# A nanobody against a cupin barrel protein

The starting design is a nanobody modelled against the strands and loops of a Cupin 2 conserved barrel domain-containing protein from Rhodospirillales. Every structure and outcome here is a computer prediction, with no laboratory measurement behind it.

Target: MSVQAYHQSLETKGYDAPVEKTWTPHRLNDTHTHDVDLYLYILDGEMTVSGPGYSTVCRPGDTIEVPGSQDHVEQVGDQGVRFLVATRPAGA

Starting nanobody: QVQLVESGGGLVQSGDSLRLSCTASGRISGGYDLGWYRQAPGKRRELVADILIGGRIYYADSVKGRFTISRDNTKDTVYLQMNSLKPEDTAVYYCNADNPRTWLAYWGKGTQVTVSS

Structure prediction before any mutation:
């Protein structure tokens, strides 16, 4: 997906304006939930998002939505990750 | 709201050490992932070090073995000990606090570190 298509989809999906984040190589965010739904767009590097019964490797141009109540893990790759993230109230 | 205030920057010579501190004005009491970023003139802000709620610590390759991040949750403070400083470390250093439940982040105004050869 292009970054322009990601930005255009935010309003339709009800997400707030995205912010850019950068995480270090090998960072592991162990099993957790969050109070918001997340909508990510990978700009550089890679990150694996895993939960019960799934594991998705996200690379530049990939998107992923993570519901707020869903247990998951984020594992950052060997080169770090730079990404956009937008949020909306969970269950929206 | 969380406000972050950095201190400890300055002008030093190559090979010197500095210790940066960042104190939060709001309660963060171990509820935030904390980090240090830096930005040299004309460059993108780059990650230096993270210290997560659970105590896991991560460093950029360029600072491994020279820099140490730590936190004191009783003082709502994060530190960056910078040893063996190089001219390439010259930058404004920013403190960052990330809320892992809401994914909201707070940033300090930065403190200048200048390393002369």
């Amino acid at each position: 997906m292009s970054v322009q298509a990601y930005h255009q989809s935010l309003e339709t999906k009800g997400y707030d304006a995205p912010v850019e984040k950068t995480w270090t190589p090998h960072r592991l965010n162990d099993t957790h939930t969050h109070d918001v739904d997340l909508y990510l767009y990978i700009l550089d590097g890679e990150m694996t998002v895993s939960g019960p019964g799934y594991s998705t490797v996200c690379r530049p141009g990939d998107t992923i939505e993570v519901p707020g109540s869903q247990d998951h893990v984020e594992q950052v790759g060997d080169q770090g990750v730079r990404f956009l993230v937008a949020t909306r109230p969970a269950g929206a | 709201q969380v406000q972050l205030v950095e201190s400890g920057g300055g002008l030093v010579q190559s090979g010197d050490s500095l210790r940066l501190s960042c104190t939060a004005s709001g309660r963060i009491s171990g509820g935030y992932d904390l980090g240090w970023y830096r930005q040299a003139p004309g460059k993108r802000r780059e990650l230096v070090a993270d210290i997560l709620i659970g105590g896991r610590i991560y460093y950029a390759d360029s600072v491994k073995g020279r820099f140490t991040i730590s936190r004191d949750n009783t003082k709502d403070t994060v530190y960056l000990q910078m040893n063996s400083l190089k001219p390439e470390d010259t930058a404004v250093y920013y403190c960052n606090a990330d809320n892992p439940r809401t994914w909201l982040a707070y940033w300090g105004k930065g403190t200048q570190v200048t390393v002369s050869s």

Residues are numbered sequentially along each chain, without an antibody numbering scheme. The nanobody's Asp33, Asp50, Leu52 and Tyr58 gather around the target's Arg27, while framework residues Tyr37 and Leu47 meet the target strand around Thr22. In CDR3, Asp98 pairs with target Lys21, Arg101 pairs with target Asp35, and Trp103 lies on a largely hydrophobic patch.

Each mutant is compared with the parent sequence, meaning the best design so far. All mutations are in the nanobody.

## Trp103 to Met

Q: Is there any binding benefit from Trp103 to Met?

A: Yes, a predicted benefit. Met keeps Trp's packing against target Lys21, Trp23, Leu38 and Val85, but gives up His34 and Phe83. New hydrogen bonds run from its backbone to Lys21 and from the nanobody's Pro100 backbone to target His34. A slimmer, flexible side chain may let CDR3 settle better. This mutant becomes the parent sequence.

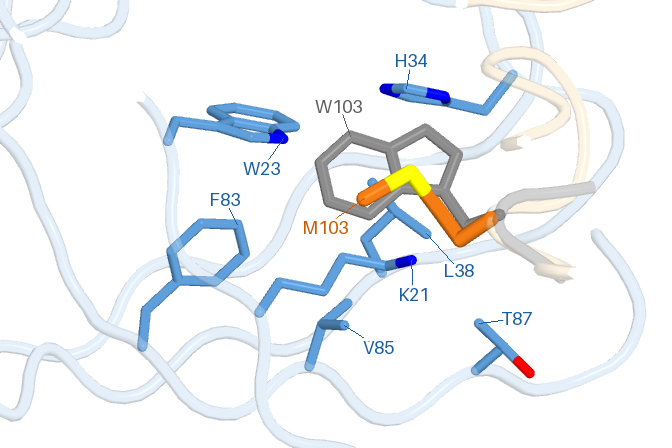
Trp103 to Met, with the old side chain gray, the new one orange, and target residues including Lys21, Trp23 and Leu38 blue. Each close-up shows one of several predicted models, with close polar atoms joined by dashes; a bond that most other predictions lack is treated as absent in the text.

## Leu52 to Tyr, Tyr59 to Gln, Asp98 to Gln, Thr102 to Met

Q: Does binding survive Leu52 to Tyr, Tyr59 to Gln, Asp98 to Gln and Thr102 to Met intact?

A: No, it is predicted to weaken sharply, with no reliable placement on the target. Neutral Gln cannot reproduce Asp98's salt bridge to target Lys21, and Tyr is bulkier than the Leu resting on target Arg27. The other positions only graze the target. No single culprit can be identified, and the set is dropped.

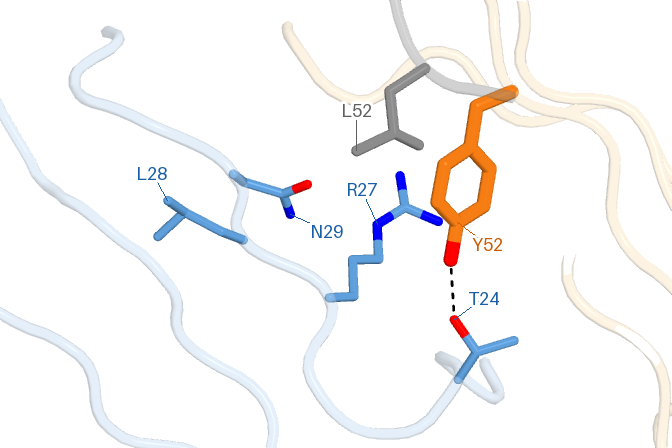
Leu52 to Tyr near target Thr24, Arg27, Leu28 and Asn29.

## Met103 to Val

Q: What verdict would you give Met103 to Val for binding the target?

A: Very unfavourable; predicted binding plunges and the docking becomes uncertain. Both Met and Trp reach target Trp23, Leu38 and Val85, whereas branched Val is probably too short. Met stays.

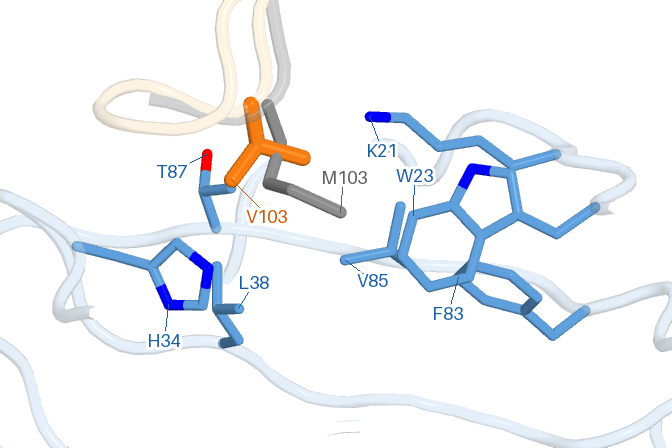
Met103 to Val beside target Lys21, Trp23, Leu38 and Val85.

## Tyr58 to Phe, Tyr59 to Leu

Q: Does the mutant with Tyr58 to Phe and Tyr59 to Leu hold the target more tightly?

A: Seemingly not; its modelled grip is far looser, with no dependable pose. In CDR2, Tyr58 lies against target Thr24, His26 and Arg27 and hydrogen-bonds to Leu28's backbone. Phe lacks the hydroxyl for that bond, though Leu59 may share the blame. Neither is kept.

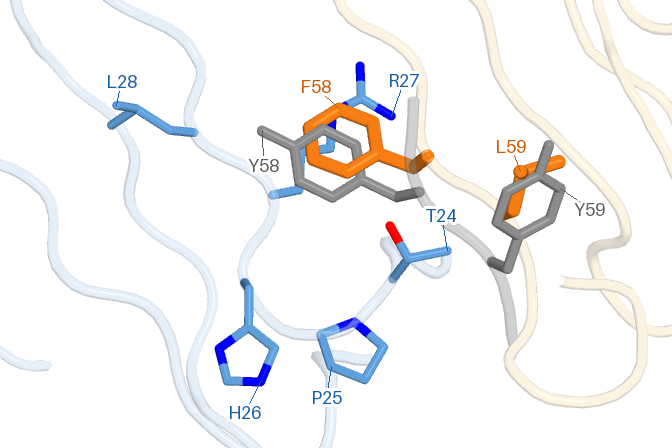
Tyr58 to Phe and Tyr59 to Leu along target Thr24 to Leu28.

## Tyr58 to Arg

Q: Does binding gain anything from Tyr58 to Arg?

A: Nothing. It is a large predicted liability, leaving no convincing complex. Arg removes the aromatic ring and brings positive charge toward target Arg27, and either could disrupt the fit. Tyr stays.

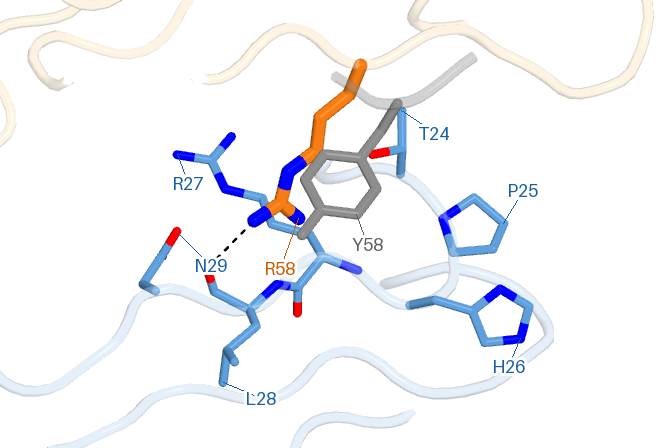
Tyr58 to Arg near target Thr24, His26, Arg27 and Leu28.

## Arg101 to Leu

Q: Does binding come through Arg101 to Leu intact?

A: No, predicted binding falls steeply and the pose is unresolved. Arg101 packs against target Asp35, forms a salt bridge with it and bonds to it backbone to backbone. A hydrophobic side chain probably suits this acidic loop poorly. Leu is discarded.

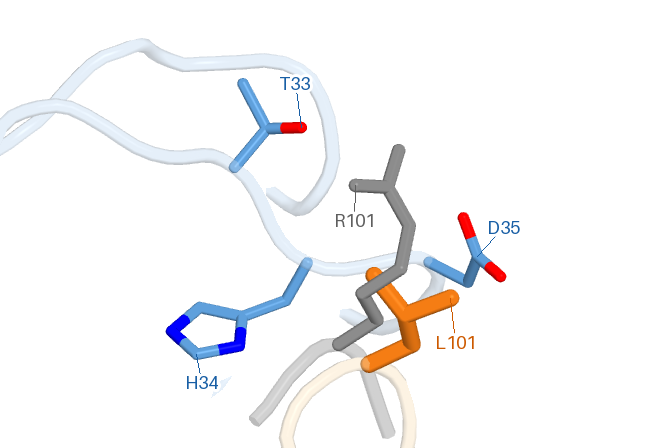
Arg101 to Leu beside target Thr33, His34 and Asp35.

## Tyr59 to Phe

Q: What is the verdict on Tyr59 to Phe?

A: Favourable; predicted binding goes up. Tyr only brushes target Thr24, and Phe brushes Thr24 and Pro25. Such marginal contacts do not explain the gain. Phe59 joins the parent sequence.

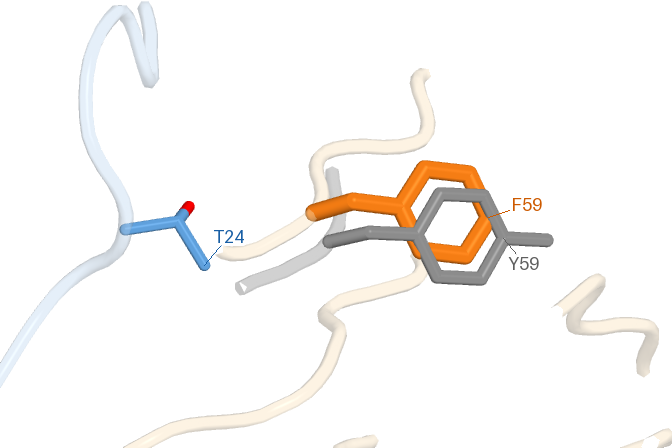
Tyr59 to Phe near target Thr24.

## Asp50 to Ile, Arg101 to Tyr

Q: Do Asp50 to Ile and Arg101 to Tyr tighten the hold?

A: Seemingly not; the predicted hold is much weaker, and no trustworthy pose emerges. Ile can supply neither Asp50's hydrogen bond to target Thr24 nor its salt bridge to Arg27. Tyr removes the positive charge facing target Asp35. Either loss could matter, and both mutations are dropped.

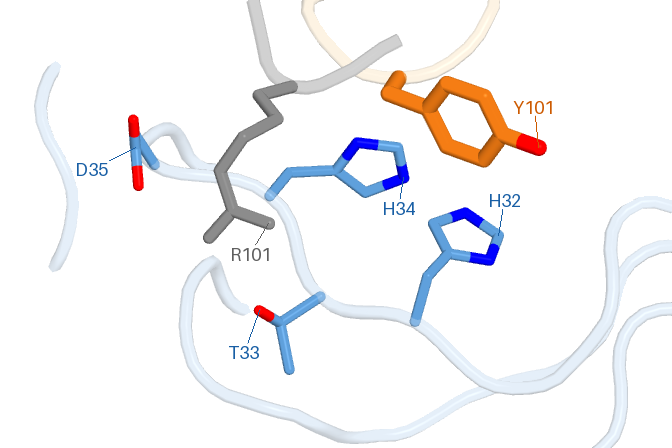
Arg101 to Tyr beside target His32 to Asp35.

## Asp50 to Glu

Q: Is there any binding benefit from Asp50 to Glu?

A: No predicted benefit, and no harm. Glu preserves the links to target Thr24 and Arg27, adding a bond to Thr24's backbone and packing against Trp23, Thr24 and Arg27. The shared acidic group seems to matter more than the extra reach. Asp stays.

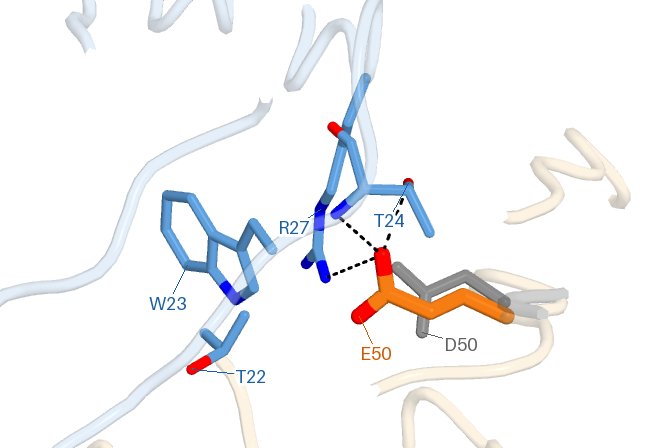
Asp50 to Glu near target Trp23, Thr24 and Arg27.

## Asp98 to Glu, Arg101 to Lys

Q: Does binding survive Asp98 to Glu and Arg101 to Lys intact?

A: Yes, and it is predicted to improve. Asp98 pairs only with target Lys21, while the longer Glu bridges Lys21 and Arg27 and hydrogen-bonds to Trp23. Lys101 retains the packing and backbone bond with target Asp35 but loses the salt bridge, so that bridge appears dispensable here. Glu's reach is a plausible cause, though it is not tested alone. Both enter the parent sequence.

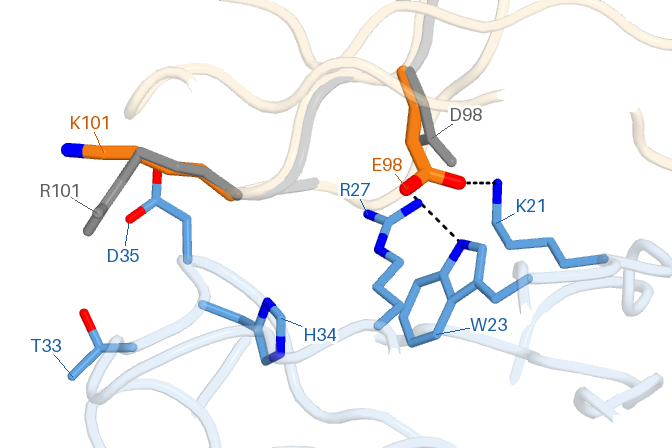
Asp98 to Glu and Arg101 to Lys with target Lys21, Trp23, Arg27 and Asp35.

## Thr102 to Lys

Q: How would you judge Thr102 to Lys for binding?

A: Unfavourable; predicted binding goes down. Thr skims target Val36 and Thr87, whereas Lys packs against Asp35 and forms a salt bridge with it. The contacts look better and leave the decline unexplained. The parent sequence keeps Thr.

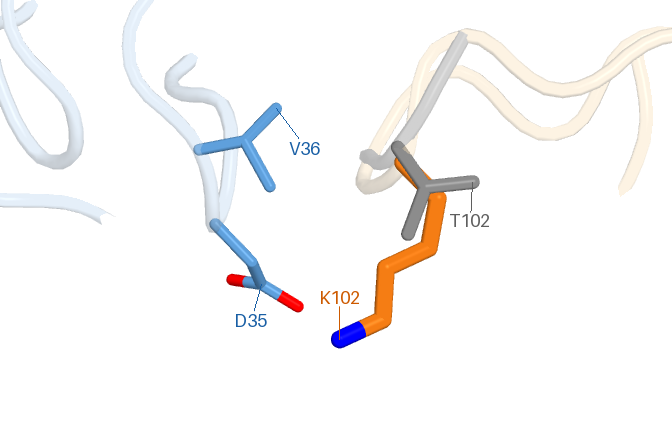
Thr102 to Lys beside target Asp35 and Val36.

## Pro100 to Ile

Q: Does the Pro100 to Ile mutant hold on more tightly?

A: Seemingly not; its modelled grip stays similar. Both residues bond to target His34 through their backbone, which may explain why the side chain matters little. Pro is retained.

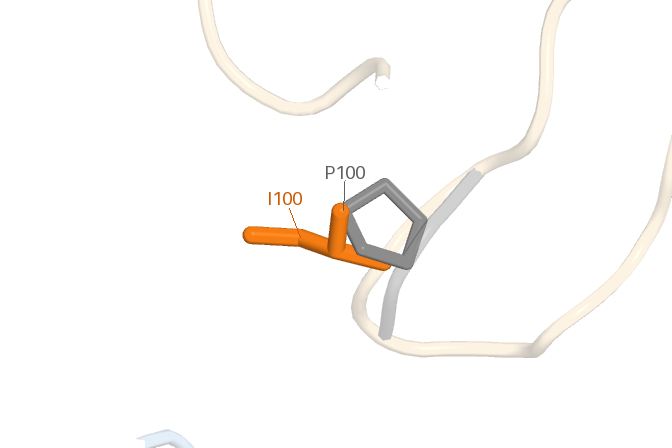
Pro100 to Ile, with no target residue close enough to be drawn.

## Asn99 to Tyr, Pro100 to Ile, Thr102 to Lys, Ala105 to Phe

Q: Is there any benefit from combining Asn99 to Tyr, Pro100 to Ile, Thr102 to Lys and Ala105 to Phe?

A: Yes, a predicted binding benefit. Ala105 hardly reaches target Lys21, but Phe covers Val19, Lys21 and Val85. Lys21 loses its contacts with the nanobody's Met103 while gaining hydrogen bonds with Tyr37 and Asn96 and packing from Trp107.

Tyr99, like Asn, makes no lasting contact, Ile100 keeps its backbone bond, and Lys102 only grazes the target. Since Ile100 alone is neutral and Lys102 alone is harmful, Phe105's hydrophobic packing is a likely but unproven contributor. All four carry forward.

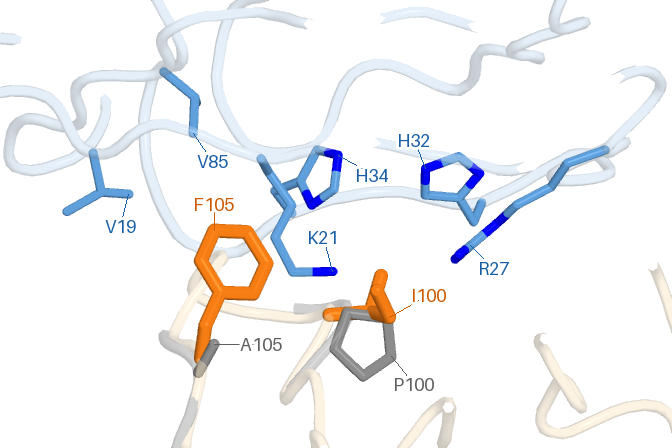
Ala105 to Phe and Pro100 to Ile with target Val19, Lys21, His34 and Val85.

## Asn96 to Gly, Glu98 to Met

Q: Is binding still intact after Asn96 to Gly and Glu98 to Met?

A: No, it weakens greatly in the prediction. Gly loses Asn's hydrogen bond to target Lys21. Met still touches target Trp23 but forfeits Glu's hydrogen bond there and its salt bridges to Lys21 and Arg27. The nanobody's Tyr37 and Asp50 also lose hydrogen bonds, suggesting an interdependent polar network. The pair is dropped.

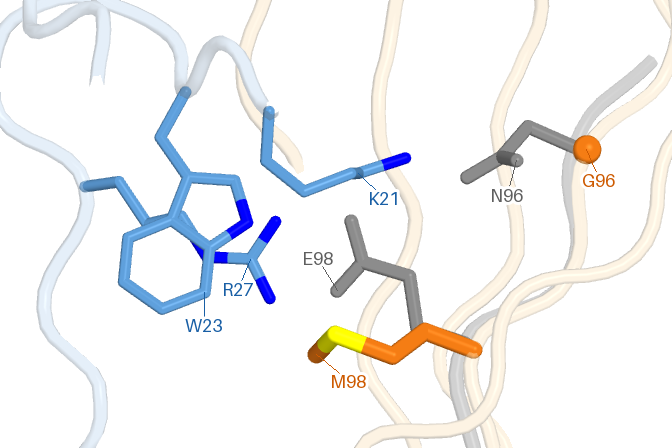
Asn96 to Gly and Glu98 to Met near target Lys21, Trp23 and Arg27.

## Asp50 to Glu, Tyr58 to His

Q: What verdict do Asp50 to Glu and Tyr58 to His earn?

A: Strongly unfavourable; predicted binding drops far. Glu50 maintains the links to target Thr24 and Arg27 and is neutral alone in an earlier parent sequence, so suspicion falls on His58. Its smaller ring still touches Thr24 and Arg27 but loses His26 and the bond to Leu28's backbone. Neither is kept.

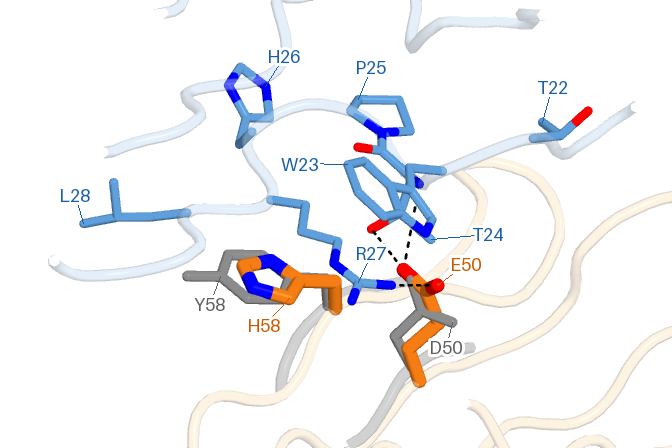
Asp50 to Glu and Tyr58 to His along target Thr22 to Leu28.

## Leu52 to Arg, Phe105 to Leu

Q: Does the mutant with Leu52 to Arg and Phe105 to Leu grip more tightly?

A: Seemingly not; its predicted grip loosens greatly. Arg52 adds hydrogen bonds to target Asn29 and Leu28's backbone, but puts like charge beside Arg27. Leu105 only skims the surface that Phe covers, and the nanobody's Tyr37 loses its bonds to target Lys21 and Thr22. Repulsion and lost packing may both contribute. The parent sequence stands.

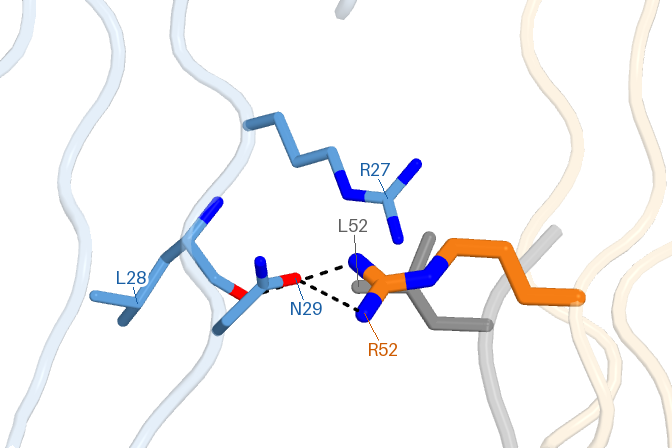
Leu52 to Arg near target Arg27, Leu28 and Asn29.

## The final design

The best design carries Phe59, Glu98, Tyr99, Ile100, Lys101, Lys102, Met103 and Phe105. It is predicted to bind far better than the starting nanobody, with a confidently modelled interface.

Final nanobody: QVQLVESGGGLVQSGDSLRLSCTASGRISGGYDLGWYRQAPGKRRELVADILIGGRIYFADSVKGRFTISRDNTKDTVYLQMNSLKPEDTAVYYCNAEYIKKMLFYWGKGTQVTVSS

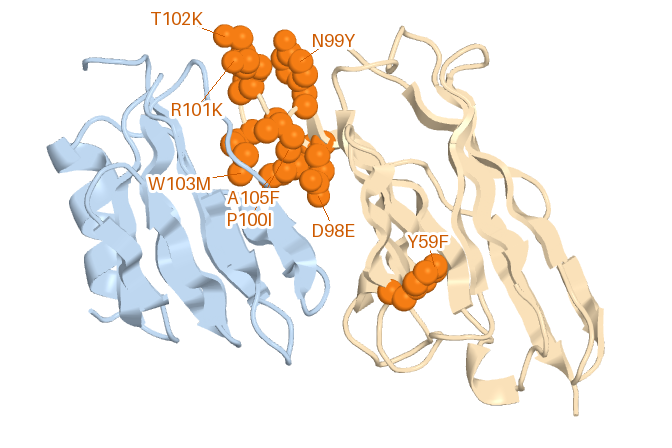
The whole final complex, with the target pale blue, the nanobody pale orange and side chains that differ from the start as orange spheres.

## What this target wants

The predictions favour acidic side chains facing the target's Lys21 and Arg27: Glu at nanobody position 98 and Asp or Glu at 50, with Tyr37 and Asn96 supplying hydrogen bonds. They favour Tyr58, whose ring and hydroxyl suit the target's Thr24 to Leu28 stretch, and Phe at neighbouring 59 for reasons that remain unclear.

The target's hydrophobic surface appears to want long, flexible Met103 against Trp23 and Leu38, and aromatic Phe105 over Val19 and Val85. Its His34 and Asp35 loop takes backbone bonds from nanobody positions 100 and 101, with Lys or Arg favoured at 101.

The predictions argue against shortening position 103, replacing Tyr58 or putting a hydrophobic residue at 101. Less certainly, because those mutations come in groups, they discourage removing the acids or adding positive charge beside target Arg27. An extra salt bridge or hydrogen bond alone does not guarantee better predicted binding.